Interviewer: The target is a DUF424 family protein from Methanosarcinaceae archaeon Am2, with this sequence: MYVKTYKSEKNFMVAVCDRDLIGQKLKNEKCEIHVSASFYQGNEADAETVTRLLMSATTANLIGKKSVSCAIDCELIDPDSVIYFGDIPHALYFTI

The starting nanobody is: QVQLVESGGGLVQAGGSLRLSCAASGRTDDIYAMGWFRQAQGKEREFVATILWFGEFTYYTNSVKGRFTISRDDATNTVYLQMNSLKPEDTAIYYCAAGRISRLSTLFLESSYDYWGQGTQVTVSS

Predicted starting complex, target first:
Amino acid sequence: MYVKTYKSEKNFMVAVCDRDLIGQKLKNEKCEIHVSASFYQGNEADAETVTRLLMSATTANLIGKKSVSCAIDCELIDPDSVIYFGDIPHALYFTI
Amino acid sequence: QVQLVESGGGLVQAGGSLRLSCAASGRTDDIYAMGWFRQAQGKEREFVATILWFGEFTYYTNSVKGRFTISRDDATNTVYLQMNSLKPEDTAIYYCAAGRISRLSTLFLESSYDYWGQGTQVTVSS
């Protein structure tokens, strides 16, 4: 997985993407998205590292089966909040 | 409170281009999405495009795909909608919207957006 972090004064955002998705344009019945390398392509990381970063995040943006599973498995997101581009899941997490 | 001010609407011939802008001011630190909806005469308001707070993640309704581009200037909290290859069916009032989107599955719903501009008219003549 690729993981990229974004820090501001009040926010720590974690972007997570499955490696094979970088640069793809994904479409479903409602919309199309571009899996931007500039947004998602940070450091390579395993599931343990990704989970640790997600647990410290105030927001997260996840795309791909492995990436979204990390957030579901640590109970940060509800499976009902996931949207799909074919078989490819996409989810957001926010701490309020 | 957050205030949204749209500009850039007008009259253009089919095939032409317009660029809409929406400047956000006030307490913007809780805004996670900014986007555009449009309402043609006699129709319900529909989703057009949205951009997430970090600027690179964008969503478009399929009817504008490849013709419209949403972008954001983080320094000025301004969102732009570049509209190319305009068609008469693009004629509508375009509304800027901003919100704290808690779920992607509701991104396309008006109810997910807390703040709205007054709208700007776009008219595309044949």

Designer: All the structures and binding changes here are computed predictions, not measurements.

Interviewer: Numbering sequentially along each chain, what happens in the first round, with the nanobody mutations Glu56Lys, Phe57His and Phe108Pro?

Designer: Predicted affinity falls, and the variant cannot be placed reliably on the target. In the starting design, CDR2's Glu56 hydrogen-bonds to target Ser36 and Ser38, Phe57 rests against target Ile33, Phe39 and Tyr40, and CDR3's Phe108 lies on target Lys30 and Cys31. Reversing a charge, making a ring polar or constraining a loop with proline could each be responsible. The starting design remains the current lead.

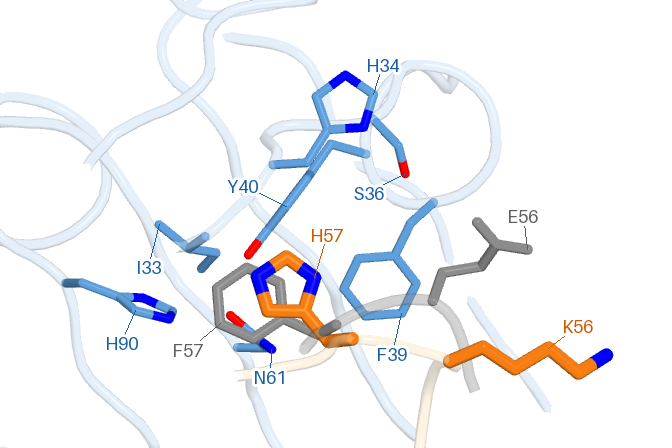
Phe57His and Glu56Lys near target Ile33, Ser36, Phe39 and Tyr40, with old side chains gray, new ones orange and target residues blue. In every panel, a dashed line is a polar contact in that particular model; the description keeps to bonds found in a majority of the models.

Interviewer: What about Asp29Gln, in CDR1?

Designer: Predicted affinity is essentially unchanged. Asp29 forms a salt bridge with target Lys10, while neutral glutamine finds no lasting partner, so that bridge seems to contribute little. The current lead stays.

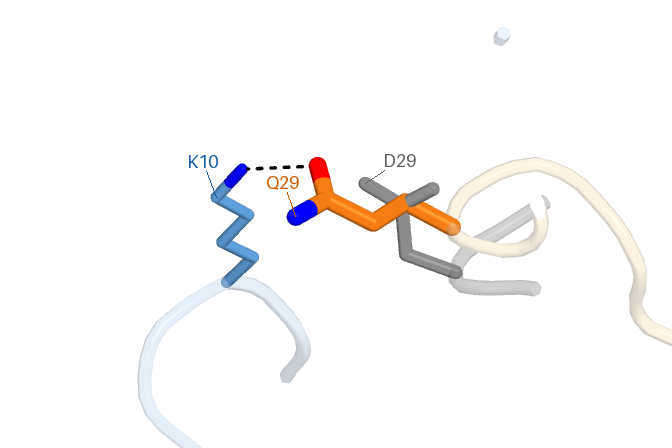
Asp29Gln beside target Lys10.

Interviewer: And Leu104Phe, in CDR3?

Designer: Predicted affinity rises, making this the current lead. Leucine sits against target Ile83, His90, Ala91 and Leu92, whereas phenylalanine lies against target Asp78. The nanobody's Arg103 leaves target Ser81, but its Ile101 and Leu107 now reach target Phe94 and Leu92. The benefit may come from this rearranged hydrophobic packing more than from the ring itself.

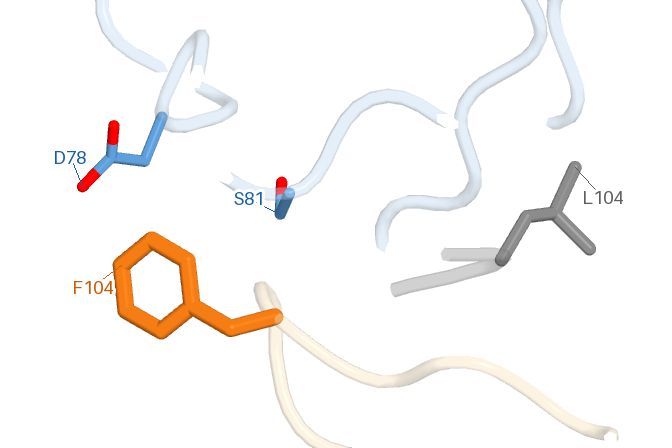
Leu104Phe near target Asp78 and Ser81, with the old binder overlaid on the new pose.

Interviewer: What do Ser102Arg and Phe104Trp do?

Designer: They leave predicted affinity about level, and neither is kept. Arginine only grazes target Phe94, as serine does. Tryptophan extends from target Asp78 to Ile77 and Ser81, but the pair shows no return on that larger footprint.

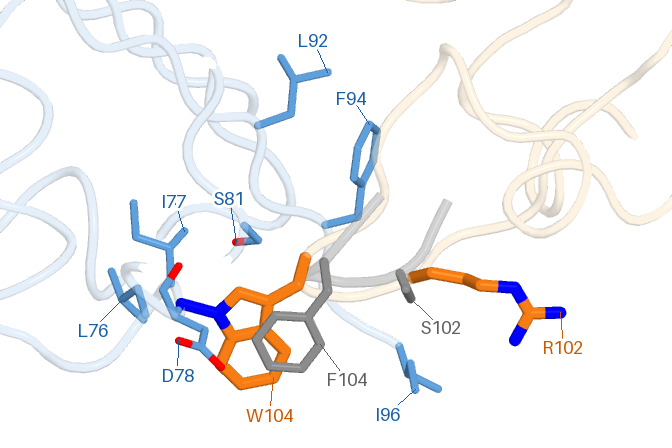
Phe104Trp and Ser102Arg near target Ile77, Asp78, Ser81 and Phe94.

Interviewer: How about Arg103Trp with Phe108Tyr?

Designer: The score is much the same, so the current lead holds. Either residue at 103 merely skims the target around Glu75, Leu76, Tyr93 and Phe94. Tyrosine at 108 covers target Lys30, Cys31 and Ile83 just as phenylalanine does, with no apparent use for its hydroxyl.

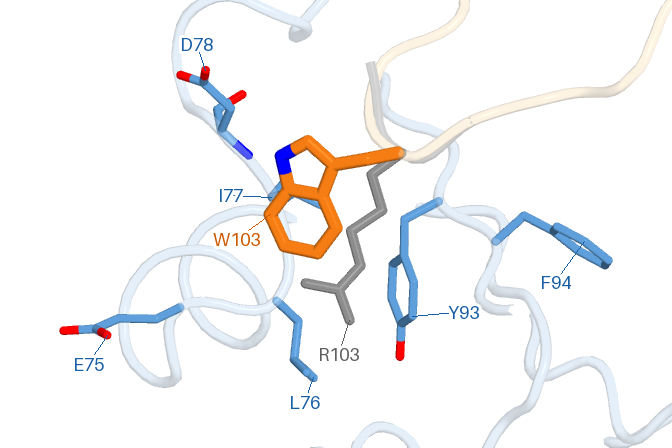
Arg103Trp near target Glu75, Leu76, Tyr93 and Phe94.

Interviewer: And Ser102Phe alone?

Designer: Predicted affinity hardly moves, and the mutation is dropped. The ring settles on target Leu92 and Phe94, but the pose shifts. The nanobody's Phe54 gains target Phe39, its Glu56 hydrogen-bonds to target His34, and its Arg27 approaches the like-charged target Lys10. Meanwhile its Phe57 leaves target Phe39 and Tyr40, and its Tyr59 loses a hydrogen bond to target His90. Gains and losses plausibly cancel.

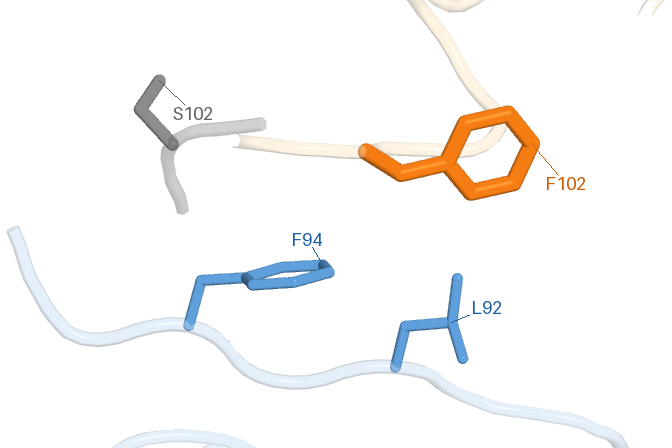
Ser102Phe near target Leu92 and Phe94, with the old binder overlaid on the new pose.

Interviewer: What comes of Phe54Ile, Phe104Leu and Leu109Asp?

Designer: Together they are predicted to improve binding, and all are carried forward. In CDR2, Ile54 touches target Met13 as well as Asn11, which phenylalanine already reaches. Leu104 returns to the largely hydrophobic patch of target Ile83, His90, Ala91 and Leu92, while the nanobody's Leu107 leaves Leu92. Position 109 has no stable contact either way. Since replacing Leu104 helps earlier, the best residue there may depend on the rest of the design, and no single mutation can take the credit.

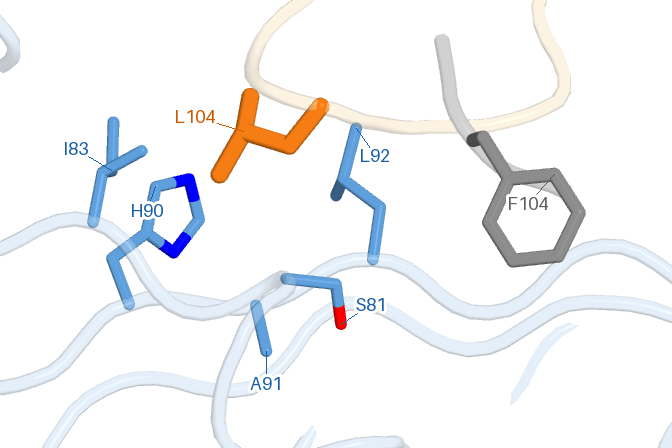
Phe104Leu near target Ile83, His90, Ala91 and Leu92, with the old binder overlaid on the new pose.

Interviewer: Then Ile54Thr with Arg100Ile?

Designer: Predicted affinity is lower, so the current lead stands. The smaller, more polar threonine keeps target Met13 and trades Asn11 for Tyr6, and neither residue at 100 holds on to the target. The nanobody's Leu107 regains target Leu92, but its Leu104 slips off target Ile83, His90 and Ala91. Either mutation might be disturbing the CDR3 packing indirectly.

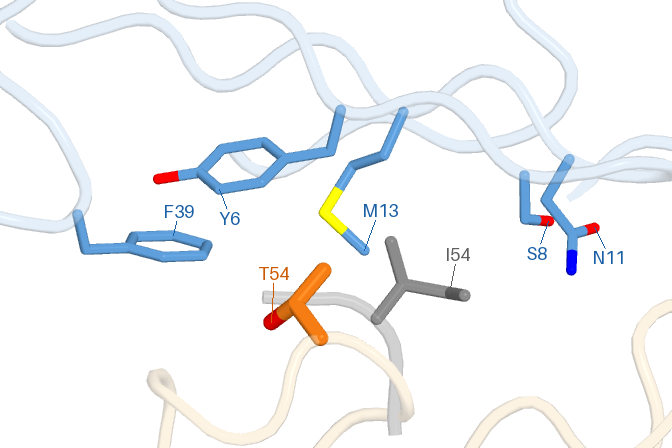
Ile54Thr near target Tyr6, Asn11 and Met13.

Interviewer: What does Ser105Lys do in CDR3?

Designer: It is superior by the score and becomes the current lead. Serine only brushes target Ile83. Lysine lies along target Ser81 and Ile83 and hydrogen-bonds to the backbone of target Asp80. Its long hydrocarbon stem and polar tip probably suit a spot offering both a greasy side chain and a backbone partner.

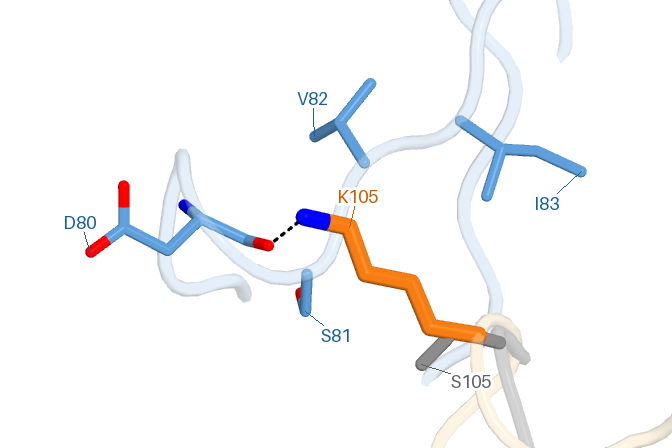
Ser105Lys near target Asp80, Ser81 and Ile83.

Interviewer: And Arg103Ser with Ser111Gly?

Designer: Predicted affinity holds steady, and neither is adopted. Shortening Arg103 removes only a glancing touch on target Asp80 and Ser81, and position 111 has no lasting contact before or after.

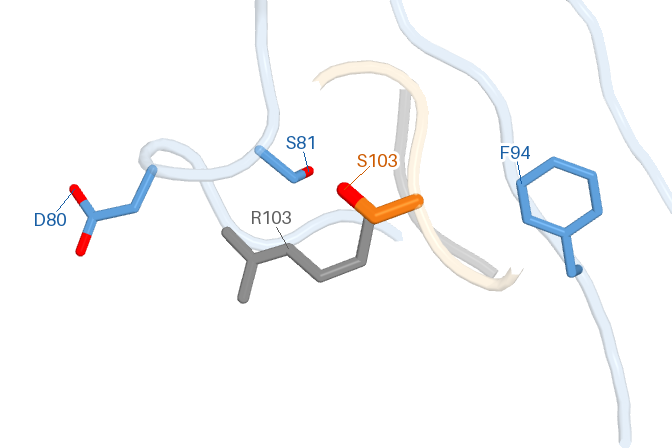
Arg103Ser near target Asp80 and Ser81.

Interviewer: How do Leu104Gln and Phe108Val fare?

Designer: They are predicted to impair binding and are discarded. Polar glutamine abandons leucine's patch to hydrogen-bond with target Ser81, and the smaller valine keeps target Lys30 and Cys31 but loses Ile83. The nanobody's Lys105 loses its hold on target Asp80 and Ser81, and its Leu52 leaves target Leu92. New contacts from its Arg103, Thr106 and Leu107 apparently fail to compensate.

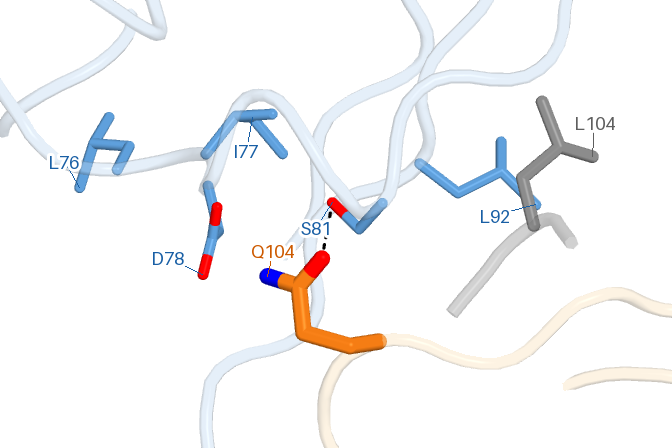
Leu104Gln near target Ser81 and Leu92, with the old binder overlaid on the new pose.

Interviewer: What about Asp29Glu and Tyr32Leu, both in CDR1?

Designer: There is no real change in predicted affinity, so the current lead stays. Neither acid at 29 has a steady partner in this pose. Leucine leans on target Phe94 as tyrosine does, suggesting that the contact needs no aromatic ring.

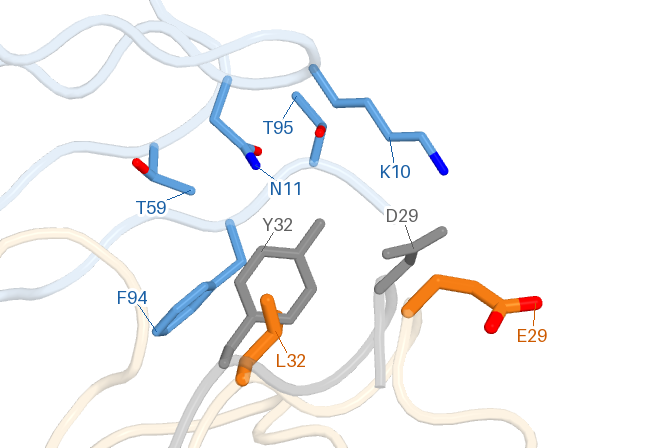
Tyr32Leu and Asp29Glu near target Lys10 and Phe94.

Interviewer: And Tyr32Phe with Ser112Gly?

Designer: Predicted affinity is higher, and both enter the current lead. Phe32 keeps the contact with target Phe94, CDR3 position 112 has no stable contact either way, and the nanobody's Lys105 loses its touch on target Ser81. These contacts don't explain the gain. Removing the hydroxyl or freeing the loop could each matter.

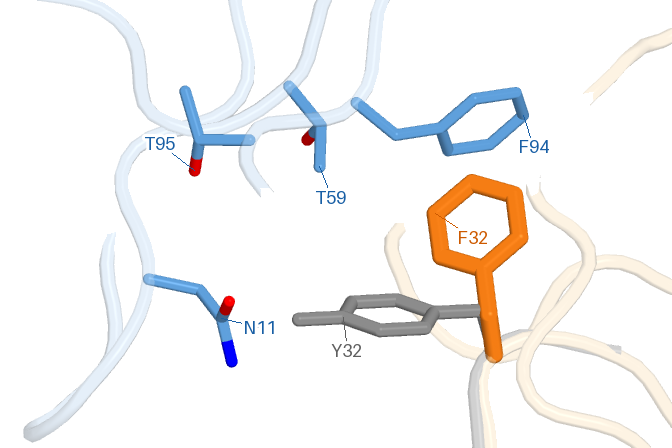
Tyr32Phe near target Phe94.

Interviewer: What happens with Tyr59Glu, Ser102Gln and Phe108Tyr?

Designer: Predicted affinity falls sharply, and none is kept. CDR2's Tyr59 rests on target Ile33 and His90 and hydrogen-bonds to that histidine. Glutamate touches target Cys31 and Ile33 but loses His90. Gln102 has no steady partner, Tyr108 trades target Ile83 for Lys30, and the nanobody's Leu104 comes off target Ile83, His90 and Ala91, despite new contacts elsewhere. As Tyr108 is tolerated earlier, I suspect position 59 most.

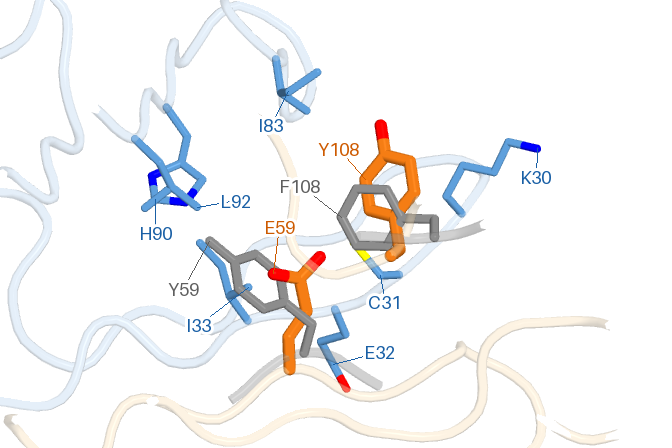
Tyr59Glu and Phe108Tyr near target Cys31, Ile33, Ile83 and His90.

Interviewer: And Asp29Asn, Tyr59Phe and Ser102Gln?

Designer: That variant is far inferior by the score, with no trustworthy pose, so the current lead remains. Asp29 and Ser102 only graze the target, whereas phenylalanine at 59 lacks the hydroxyl for bonding to target His90. That again points to Tyr59, though Ser102Gln is present in both steep drops and cannot be cleared.

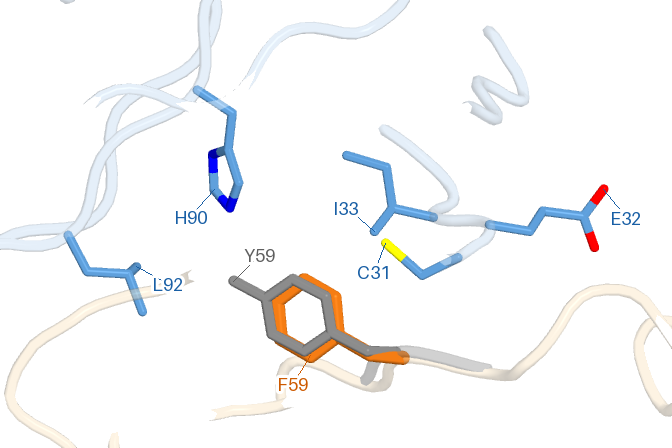
Tyr59Phe near target Ile33 and His90, with the variant overlaid on the earlier design's pose.

Interviewer: What does Ser102Phe do in this background?

Designer: Predicted affinity is about the same, and serine stays. It skims target Phe94 and Ile96, while the ring finds no settled contact. The nanobody's Lys105 regains target Ser81 without evident benefit.

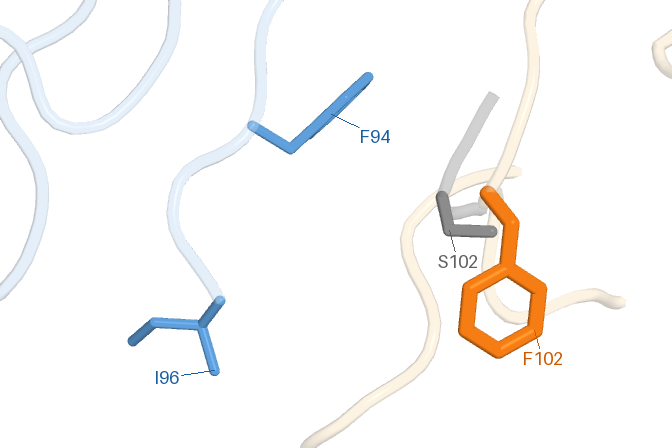
Ser102Phe near target Phe94 and Ile96.

Interviewer: And Ser102Phe paired with Thr106Ser?

Designer: The pair ties with the current lead by the score and is set aside. Here the ring does lie on target Phe94 and Ile96, while position 106 has no steady partner either way. The nanobody's Lys105 regains target Ser81, and its framework Asn62 loses target Cys31. Extra packing at 102 seems to buy little.

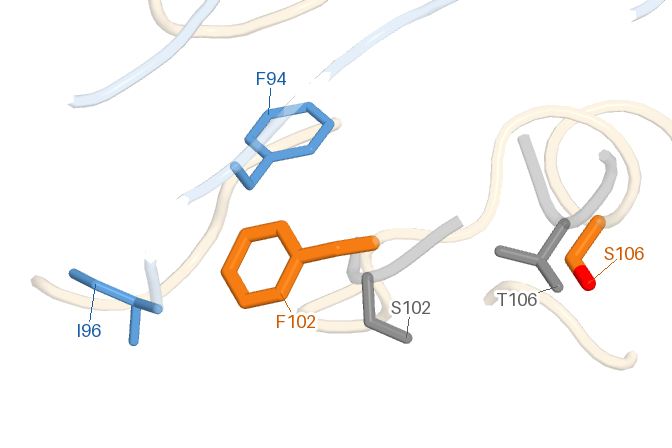
Ser102Phe and Thr106Ser near target Phe94 and Ile96.

Interviewer: How about Ser102Asn?

Designer: Predicted affinity stays flat, so it isn't retained. Asparagine barely reaches target Phe94, much like serine. The nanobody's Ile54 and Ile101 pick up target Tyr6 and Phe94 respectively, to no net effect.

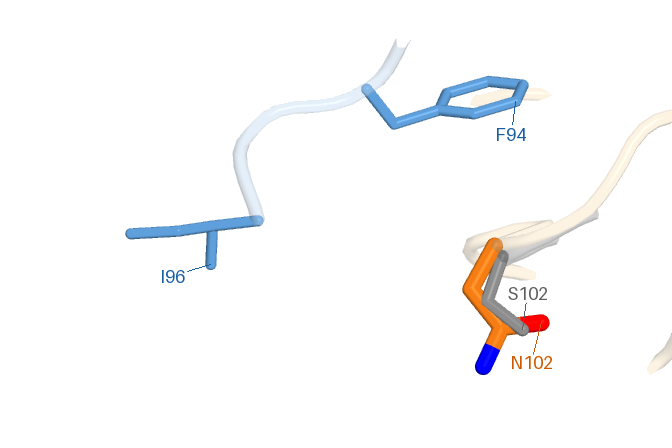
Ser102Asn near target Phe94 and Ile96.

Interviewer: And Phe108Trp?

Designer: It is predicted to impair binding, and phenylalanine stays. Tryptophan keeps target Cys31 and Ile83 and adds Lys30, so lost contacts aren't the explanation. The larger ring may simply fit less comfortably.

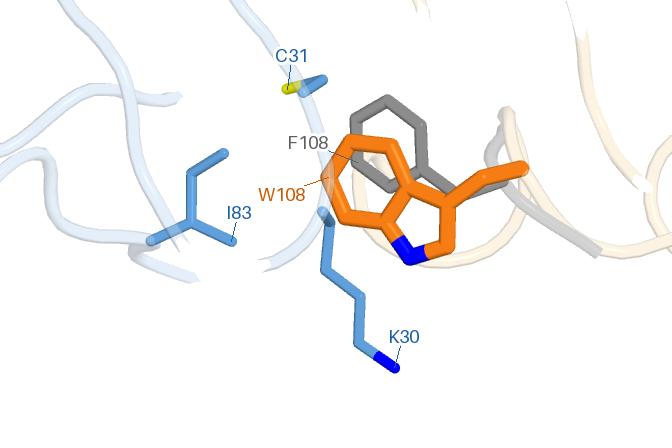
Phe108Trp near target Lys30, Cys31 and Ile83.

Interviewer: Which design is best overall?

Designer: The one carrying Tyr32Phe, Phe54Ile, Ser105Lys, Leu109Asp and Ser112Gly, with position 104 back at leucine. Its predicted affinity is far higher than the starting design's, and its interface is modelled with confidence. Its sequence is: QVQLVESGGGLVQAGGSLRLSCAASGRTDDIFAMGWFRQAQGKEREFVATILWIGEFTYYTNSVKGRFTISRDDATNTVYLQMNSLKPEDTAIYYCAAGRISRLKTLFDESGYDYWGQGTQVTVSS

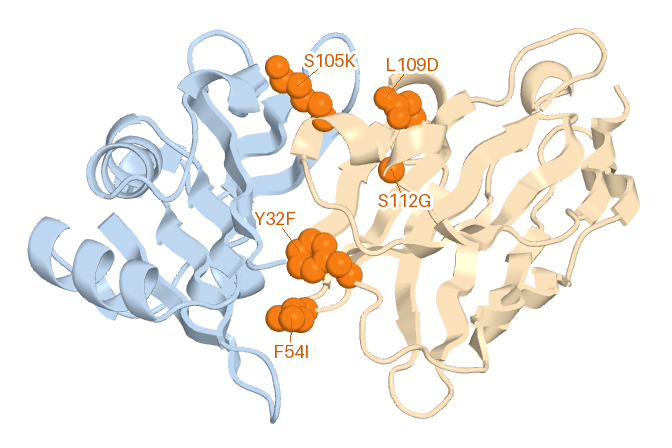
The whole final complex, with the target pale blue, the binder pale orange and side chains that differ from the start as orange spheres.

Interviewer: What does this target want from a binder?

Designer: The predictions favor hydrophobic coverage of its strands, secured by well-placed hydrogen bonds. In CDR2, that means aromatic Phe57 on target Ile33, Phe39, Tyr40 and His90, and Tyr59 both packing against and hydrogen-bonding to His90. Aliphatic Leu52 covers target Leu92, and Ile54 meets target Asn11 and Met13. Nearby, framework Tyr60 and Asn62 bond to the target backbone at Glu32 and Asn28.

In CDR3, they favor a hydrophobic residue at 104, here leucine on target Ile83, His90, Ala91 and Leu92. Lysine at 105 reaches the target's Asp80 backbone, and a phenylalanine-sized ring at 108 covers target Cys31 and Ile83. In CDR1, a nonpolar side chain at 32 suits target Phe94.

Positions 29, 102 and 103 offer little predicted gain. Avoid tryptophan at 108. Be wary also of replacing Tyr59 or Phe57, making 54 or 104 polar, or putting valine or proline at 108, although those warnings rest on combined mutations.